Client: The target is citrinin biosynthesis oxidoreductase CtnB from Colletotrichum.

Target sequence: MVKPKILCLHGAGSNAAIFRVQLRRFTKALDDRFDFVFPNAPFECGIGPGMHPTFAGSGPFYRWQCEESNSEHLGLTAEDINRERETVRNHLGNLLKQVSDAPYVGIVAFSQGCGIATGLLLDQHELGRYWGQCLTFQFAWLVCSTYPPLTLLTSPKEHSAIHDQTVGIPSLHLVGTKDPYNGQSRKMYENFWKGPKTKYMEFEGSHHVPTTQADVDRVLGFLSQMTQSVVIM

Starting minibinder sequence: MDSDALRRFAEQMADLIRNGASMEEIRSAAEFYLEQSDDLEEFLDESLDMMRDVFEEIGDEEDYQEAELMLAFVFQQYAERQ

Consultant: All the structures and binding effects we discuss are computed predictions, not measurements.

Client: Binder Phe73, on helix 4, rests against the target's Ala17, Ile18, Val21, Phe55 and Ser58. Does F73V make the modelled association less stable?

Consultant: Yes, it is predicted to become far less stable, and the mutant has no reliable bound position. Valine is hydrophobic too, but probably too short to span the target helix and loop that the ring bridges. Phe73 stays.

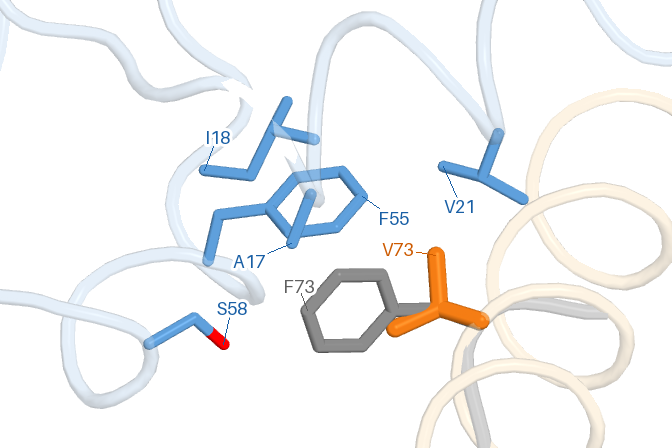
F73V laid onto the parent's pose, with the old side chain in gray, the new one in orange, and target Ala17, Ile18, Val21, Phe55 and Ser58 in blue. Each close-up shows one of several predicted models, with close polar atoms joined by dashes; the text counts only contacts that most of the models share.

Client: Binder Met70, also on helix 4, lies against target His52 and Thr54. What consequence does M70A have for binding?

Consultant: Predicted binding becomes stronger. Alanine only grazes target Thr54 and Phe55, but binder Leu69 now meets target Val21 and Phe55, and binder Glu68 leans on target Arg24. Removing bulk may let the helix settle better, outweighing the loss of a salt bridge from binder Asp45 to target Arg24 and a hydrogen bond from binder Glu66 to target His52. M70A joins the parent sequence.

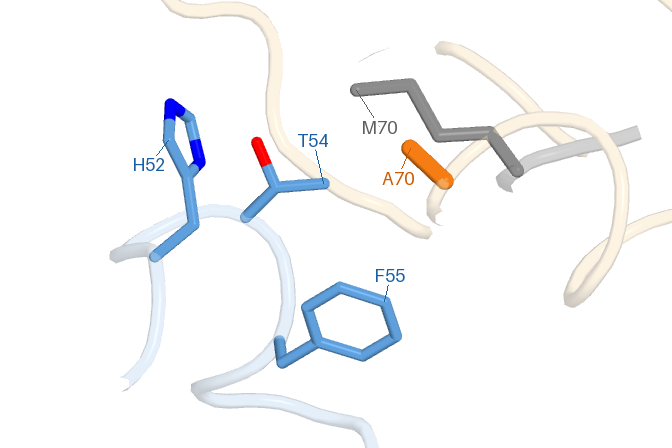
M70A with target His52, Thr54 and Phe55.

Client: Ala72 on binder helix 4 touches target Arg24. Would the A72S mutant be expected to bind less well than the parent sequence?

Consultant: Yes, weaker binding is predicted. Serine keeps that contact and adds a hydrogen bond to Arg24, while binder Gln76 loses touch with target Arg20. The new bond may not repay the cost of fitting a hydroxyl into a snug space and stripping away its water. Ala72 is retained.

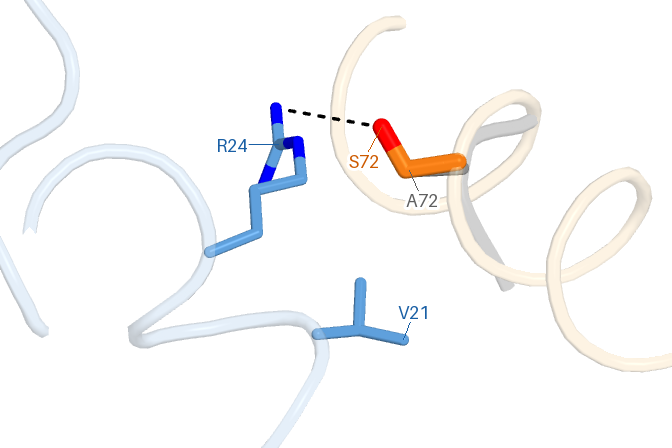
A72S with target Val21 and Arg24.

Client: Take binder Phe73 again, with its ring against target Ala17, Ile18, Val21, Phe55 and Ser58. Is F73D likely to make the binder stickier?

Consultant: No, it is predicted to be much less sticky, with no dependable docking arrangement. Like valine, aspartate gives up the ring's broad surface, and it would also bring a charge into a mostly nonpolar patch. Both results suggest a need for a large hydrophobic side chain, and the parent sequence keeps Phe73.

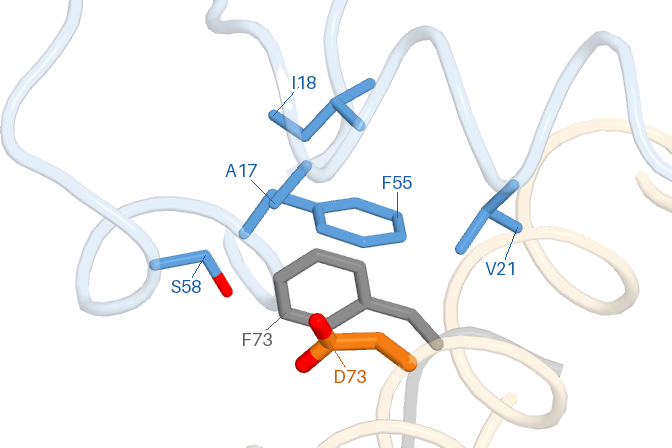
F73D with target Ala17, Ile18, Val21, Phe55 and Ser58.

Client: A72I puts a larger hydrophobic residue where binder Ala72 meets target Arg24. Does it make the association less stable?

Consultant: Yes, the computed association is far less stable. The mutant cannot be placed with confidence, so its contacts are unknown. My inference is that isoleucine needs more room than exists between the binder helix and target Arg24. The replacement is dropped.

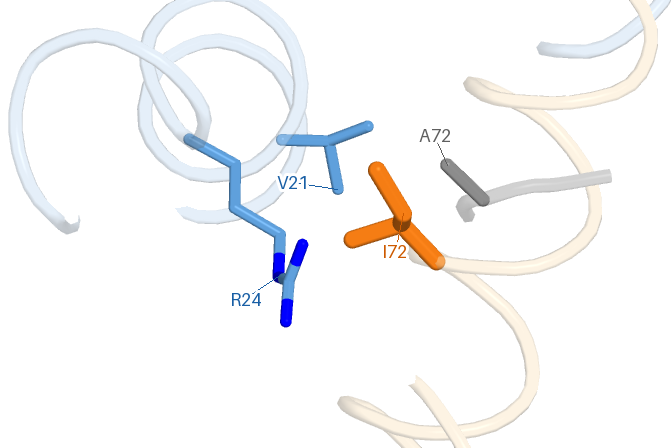
A72I with target Val21 and Arg24.

Client: Glu68 on binder helix 4 forms salt bridges with target Arg24 and Arg25, and also lies against Arg24. What does E68R do to binding?

Consultant: Predicted binding becomes much weaker, and no convincing complex emerges. Reversing the charge removes the partner of both target arginines and probably sets up repulsion in its place. Glu68 stays.

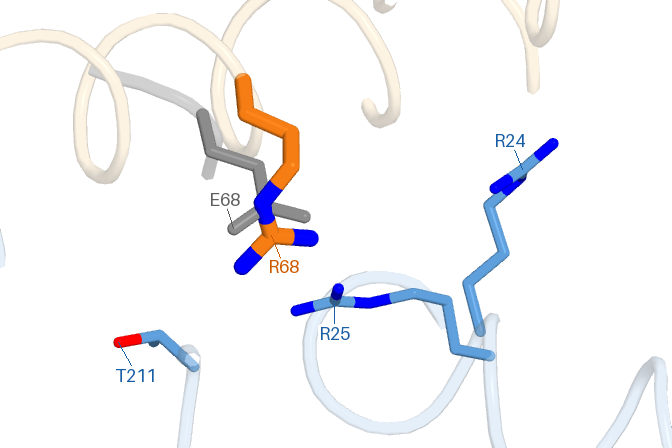
E68R with target Arg24, Arg25 and Thr211.

Client: A72V swaps the binder's alanine beside target Arg24 for valine. Is this mutant expected to bind less well than the parent sequence?

Consultant: Yes, much weaker binding is expected, without a trustworthy bound structure. Valine is smaller than isoleucine, but both branch at the beta carbon, right next to the backbone. That shape may crowd the target, and it generally suits a helix less well than alanine does. The parent sequence is unchanged.

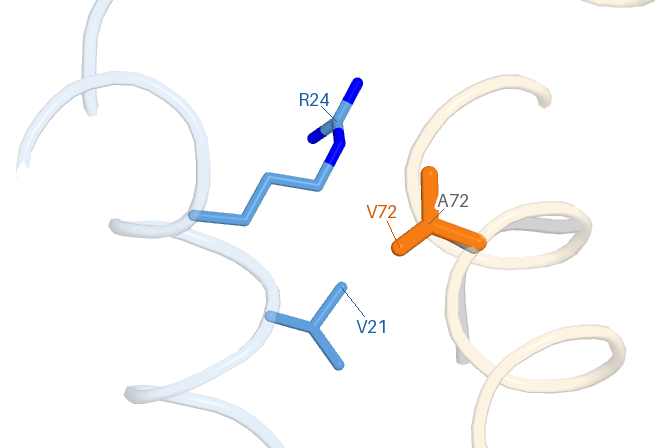
A72V with target Val21 and Arg24.

Client: On binder helix 2, Met23 contacts Thr54 and Phe55 in a target loop. Is M23I likely to make the binder stickier?

Consultant: No, predicted binding is about the same. Isoleucine keeps both contacts, and its backbone forms a hydrogen bond with the backbone of target Thr54. Ala21, in a binder loop, also gains a backbone hydrogen bond to that threonine. The contacts don't explain why these additions bring no clear benefit, and the replacement is not carried forward.

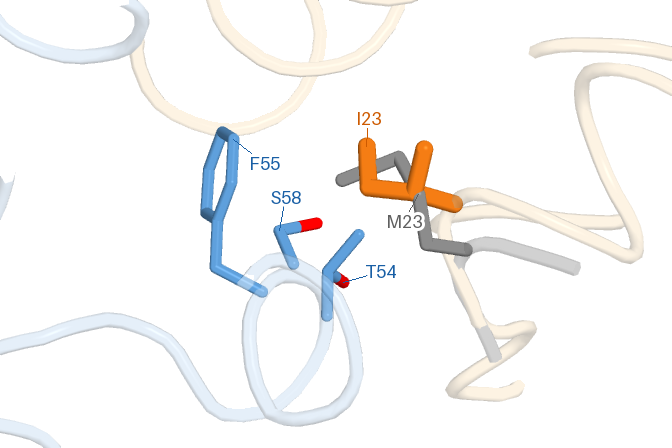
M23I with target Thr54, Phe55 and Ser58.

Client: What about threonine in place of binder Ala72, against target Arg24? Does A72T make the association less stable?

Consultant: Yes, it is predicted to be far less stable, and the binder's placement becomes uncertain. Threonine combines serine's hydroxyl with valine's branching. Since all the branched replacements fare worse than serine, whether polar or not, shape seems to matter more here than polarity. Ala72 remains.

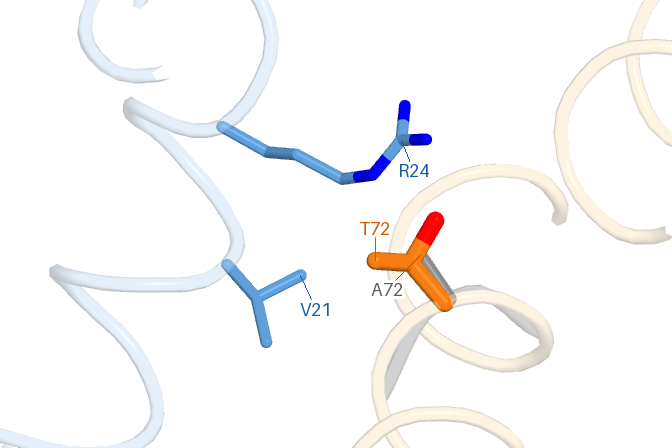
A72T with target Val21 and Arg24.

Client: Gln76 on binder helix 4 hydrogen-bonds to the backbone of target Ala17 and touches target Arg20 and Val21. What consequence does Q76F have for binding?

Consultant: Essentially none is predicted. The ring gives up the hydrogen bond and lies against target Val21 and Arg24, while binder Glu68 picks up a contact with target Thr211. The new packing may roughly offset what is lost. The parent sequence keeps Gln76.

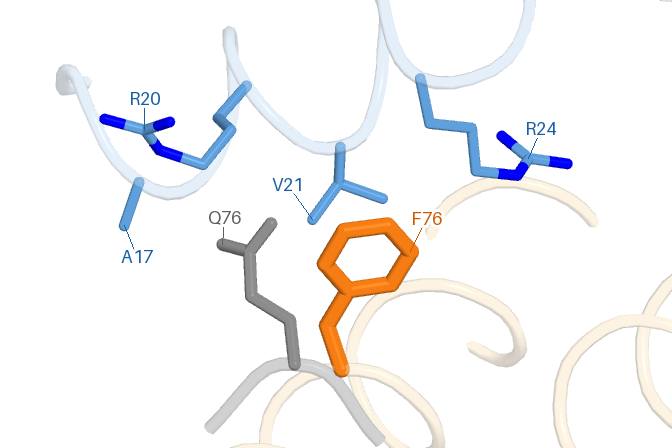
Q76F with target Ala17, Arg20, Val21 and Arg24.

Client: Leu48 on binder helix 3 only brushes target Arg24. Would the L48Q mutant be expected to bind less well than the parent sequence?

Consultant: Yes, weaker binding is predicted. Glutamine hydrogen-bonds to target Arg24, which also gains a contact with binder Leu44 and a salt bridge with binder Asp45. Elsewhere, binder Gln65 meets target His208. However, Arg24 loses its salt bridge with binder Glu68 and its packing against binder Glu68 and Ala72. The arginine seems to be drawn toward helix 3, away from more valuable partners on helix 4. Leu48 stays.

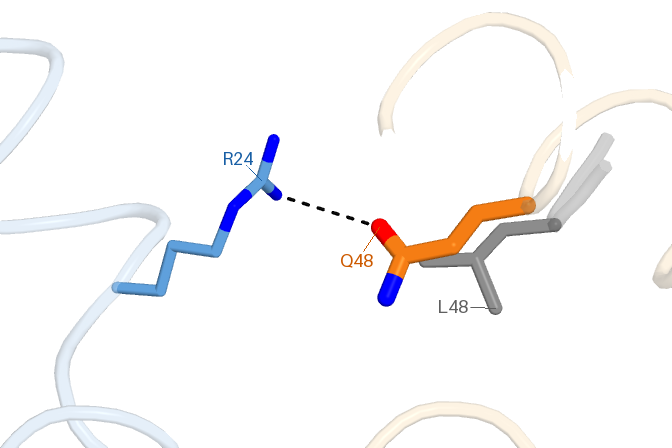
L48Q with target Arg24.

Client: Glu66 on binder helix 4 sits against target His52. Is E66L likely to make the binder stickier?

Consultant: Yes, it is predicted to be much stickier. Leucine nestles against target Met51, Thr54 and Phe55. Binder Leu69 also reaches target Met51, and binder Gln65 and Glu68 gain contacts with target His208 and Thr211, respectively.

Some things are given up: binder Glu68 no longer packs against target Arg24, binder Phe73 leaves target Ser58, and binder Gln76 loses its hydrogen bond to target Ala17. Covering the loop's methionine and phenylalanine with a nonpolar side chain probably more than compensates, since leucine is much easier to bury than charged glutamate. E66L joins M70A in the parent sequence.

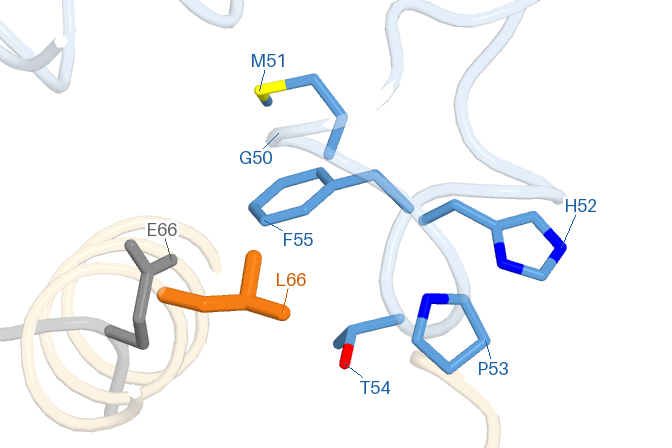
E66L with the target loop from Gly50 to Phe55.

Client: In this parent sequence, binder Met23 still touches target Thr54 and Phe55. Does M23V make the association less stable?

Consultant: No, the modelled association becomes more stable. Valine keeps both contacts and makes a backbone-to-backbone hydrogen bond with target Thr54. Binder Ala21 gains a backbone hydrogen bond to Thr54 too, and binder Leu69 reaches target Ile18.

Isoleucine makes the same hydrogen bonds without a clear gain, so they are unlikely to be the whole reason. The smaller valine may fit better, but it also has binder Leu66 present, which the isoleucine mutant lacks, so the comparison is imperfect. M23V is carried forward.

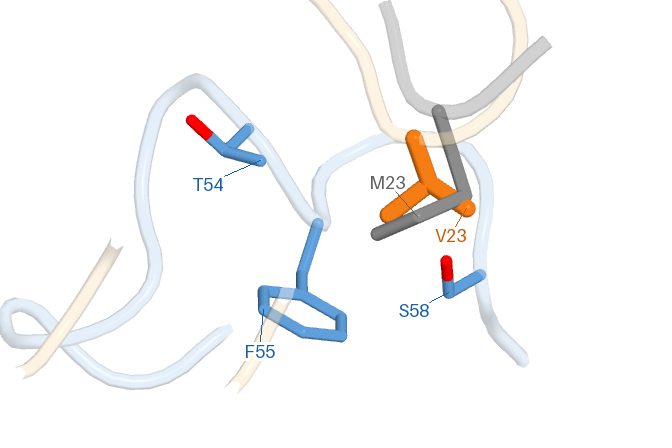
M23V with target Thr54, Phe55 and Ser58.

Client: Arg52 on binder helix 3 hydrogen-bonds to Thr211 in another target loop. How does R52H affect binding?

Consultant: Predicted binding becomes weaker. Histidine lies against target Arg25 and hydrogen-bonds to the backbone of target Thr211, and the binder shifts. Binder Leu48 and Glu61 now meet target Arg24 and Thr212, respectively, and binder Asp49 forms a salt bridge with Arg24. But the backbone hydrogen bonds from binder Ala21 and Val23 to target Thr54 disappear, as does the salt bridge from binder Glu41 to target Lys28. Those losses probably outweigh the gains. Arg52 stays.

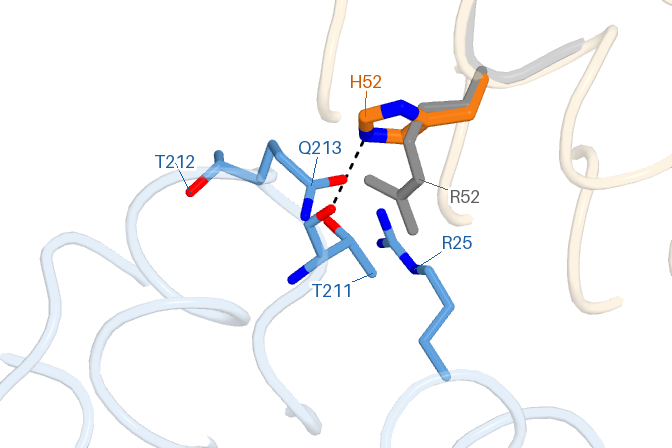
R52H, with the old binder laid onto the new pose, beside target Arg25, Thr211, Thr212 and Gln213.

Client: R52A puts alanine in place of that same binder arginine, the partner of target Thr211. Would this mutant be expected to bind less well than the parent sequence?

Consultant: Yes, weaker binding is predicted. Alanine makes only glancing contact with target Arg25, and the binder again moves. Binder Leu44 meets target Val21, and binder Asp45 gains packing and a salt bridge with target Arg24, but the same links to target Thr54 and Lys28 are lost. Both replacements suggest that arginine's long reach helps hold an orientation that allows those links. Arg52 is retained.

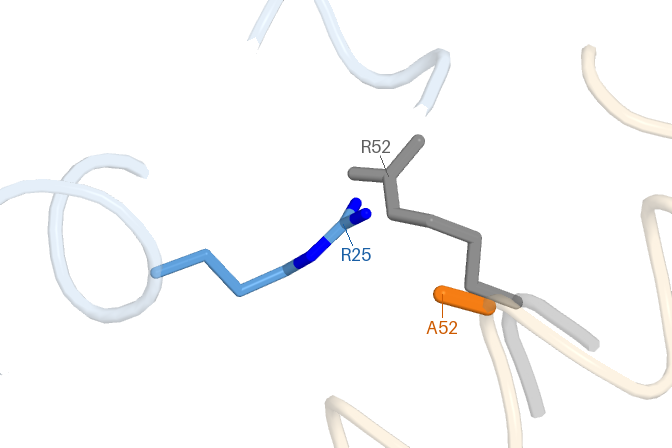
R52A, with the old binder laid onto the new pose, beside target Arg25.

Client: Which design comes out best overall?

Consultant: The one carrying M70A, E66L and M23V. It is predicted to bind far better than the starting design, and its interface is modelled with confidence.

Its sequence is: MDSDALRRFAEQMADLIRNGASVEEIRSAAEFYLEQSDDLEEFLDESLDMMRDVFEEIGDEEDYQLAELALAFVFQQYAERQ

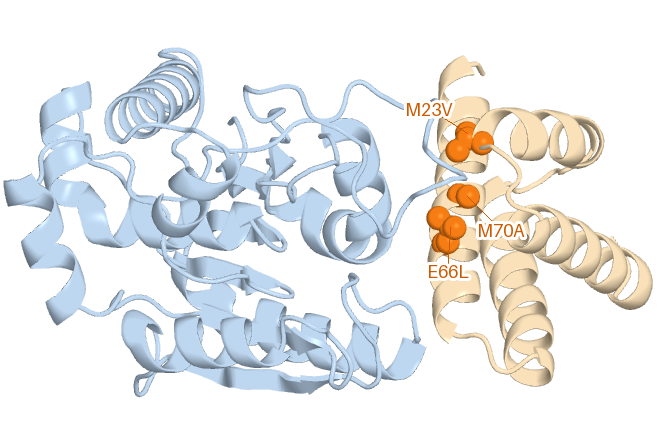
The whole final complex, with the target in pale blue, the binder in pale orange, and the side chains changed by M23V, E66L and M70A as orange spheres.

Client: So what does this target want from a binder?

Consultant: The predictions favor a hydrophobic face on binder helix 4, with leucine at 66 and a large ring at 73. Together with binder Leu69, whose role is inferred from contacts alone, these cover target Ile18, Val21, Met51 and Phe55. Around them, smaller binder residues are favored: alanine at 70 and 72, and valine at 23 against target Thr54 and Phe55.

Among the polar contacts, the predictions favor an acidic residue at binder position 68, facing target Arg24 and Arg25, and arginine at binder position 52, reaching target Thr211. Binder position 76 accepts either glutamine or phenylalanine.

They argue against shrinking the binder's Phe73, reversing the charge at 68, shortening Arg52, or enlarging Ala72, especially with a beta-branched residue. They also give no reason to chase hydrogen bonds for their own sake: serine at 72 and glutamine at 48 each add one to target Arg24, and each weakens predicted binding.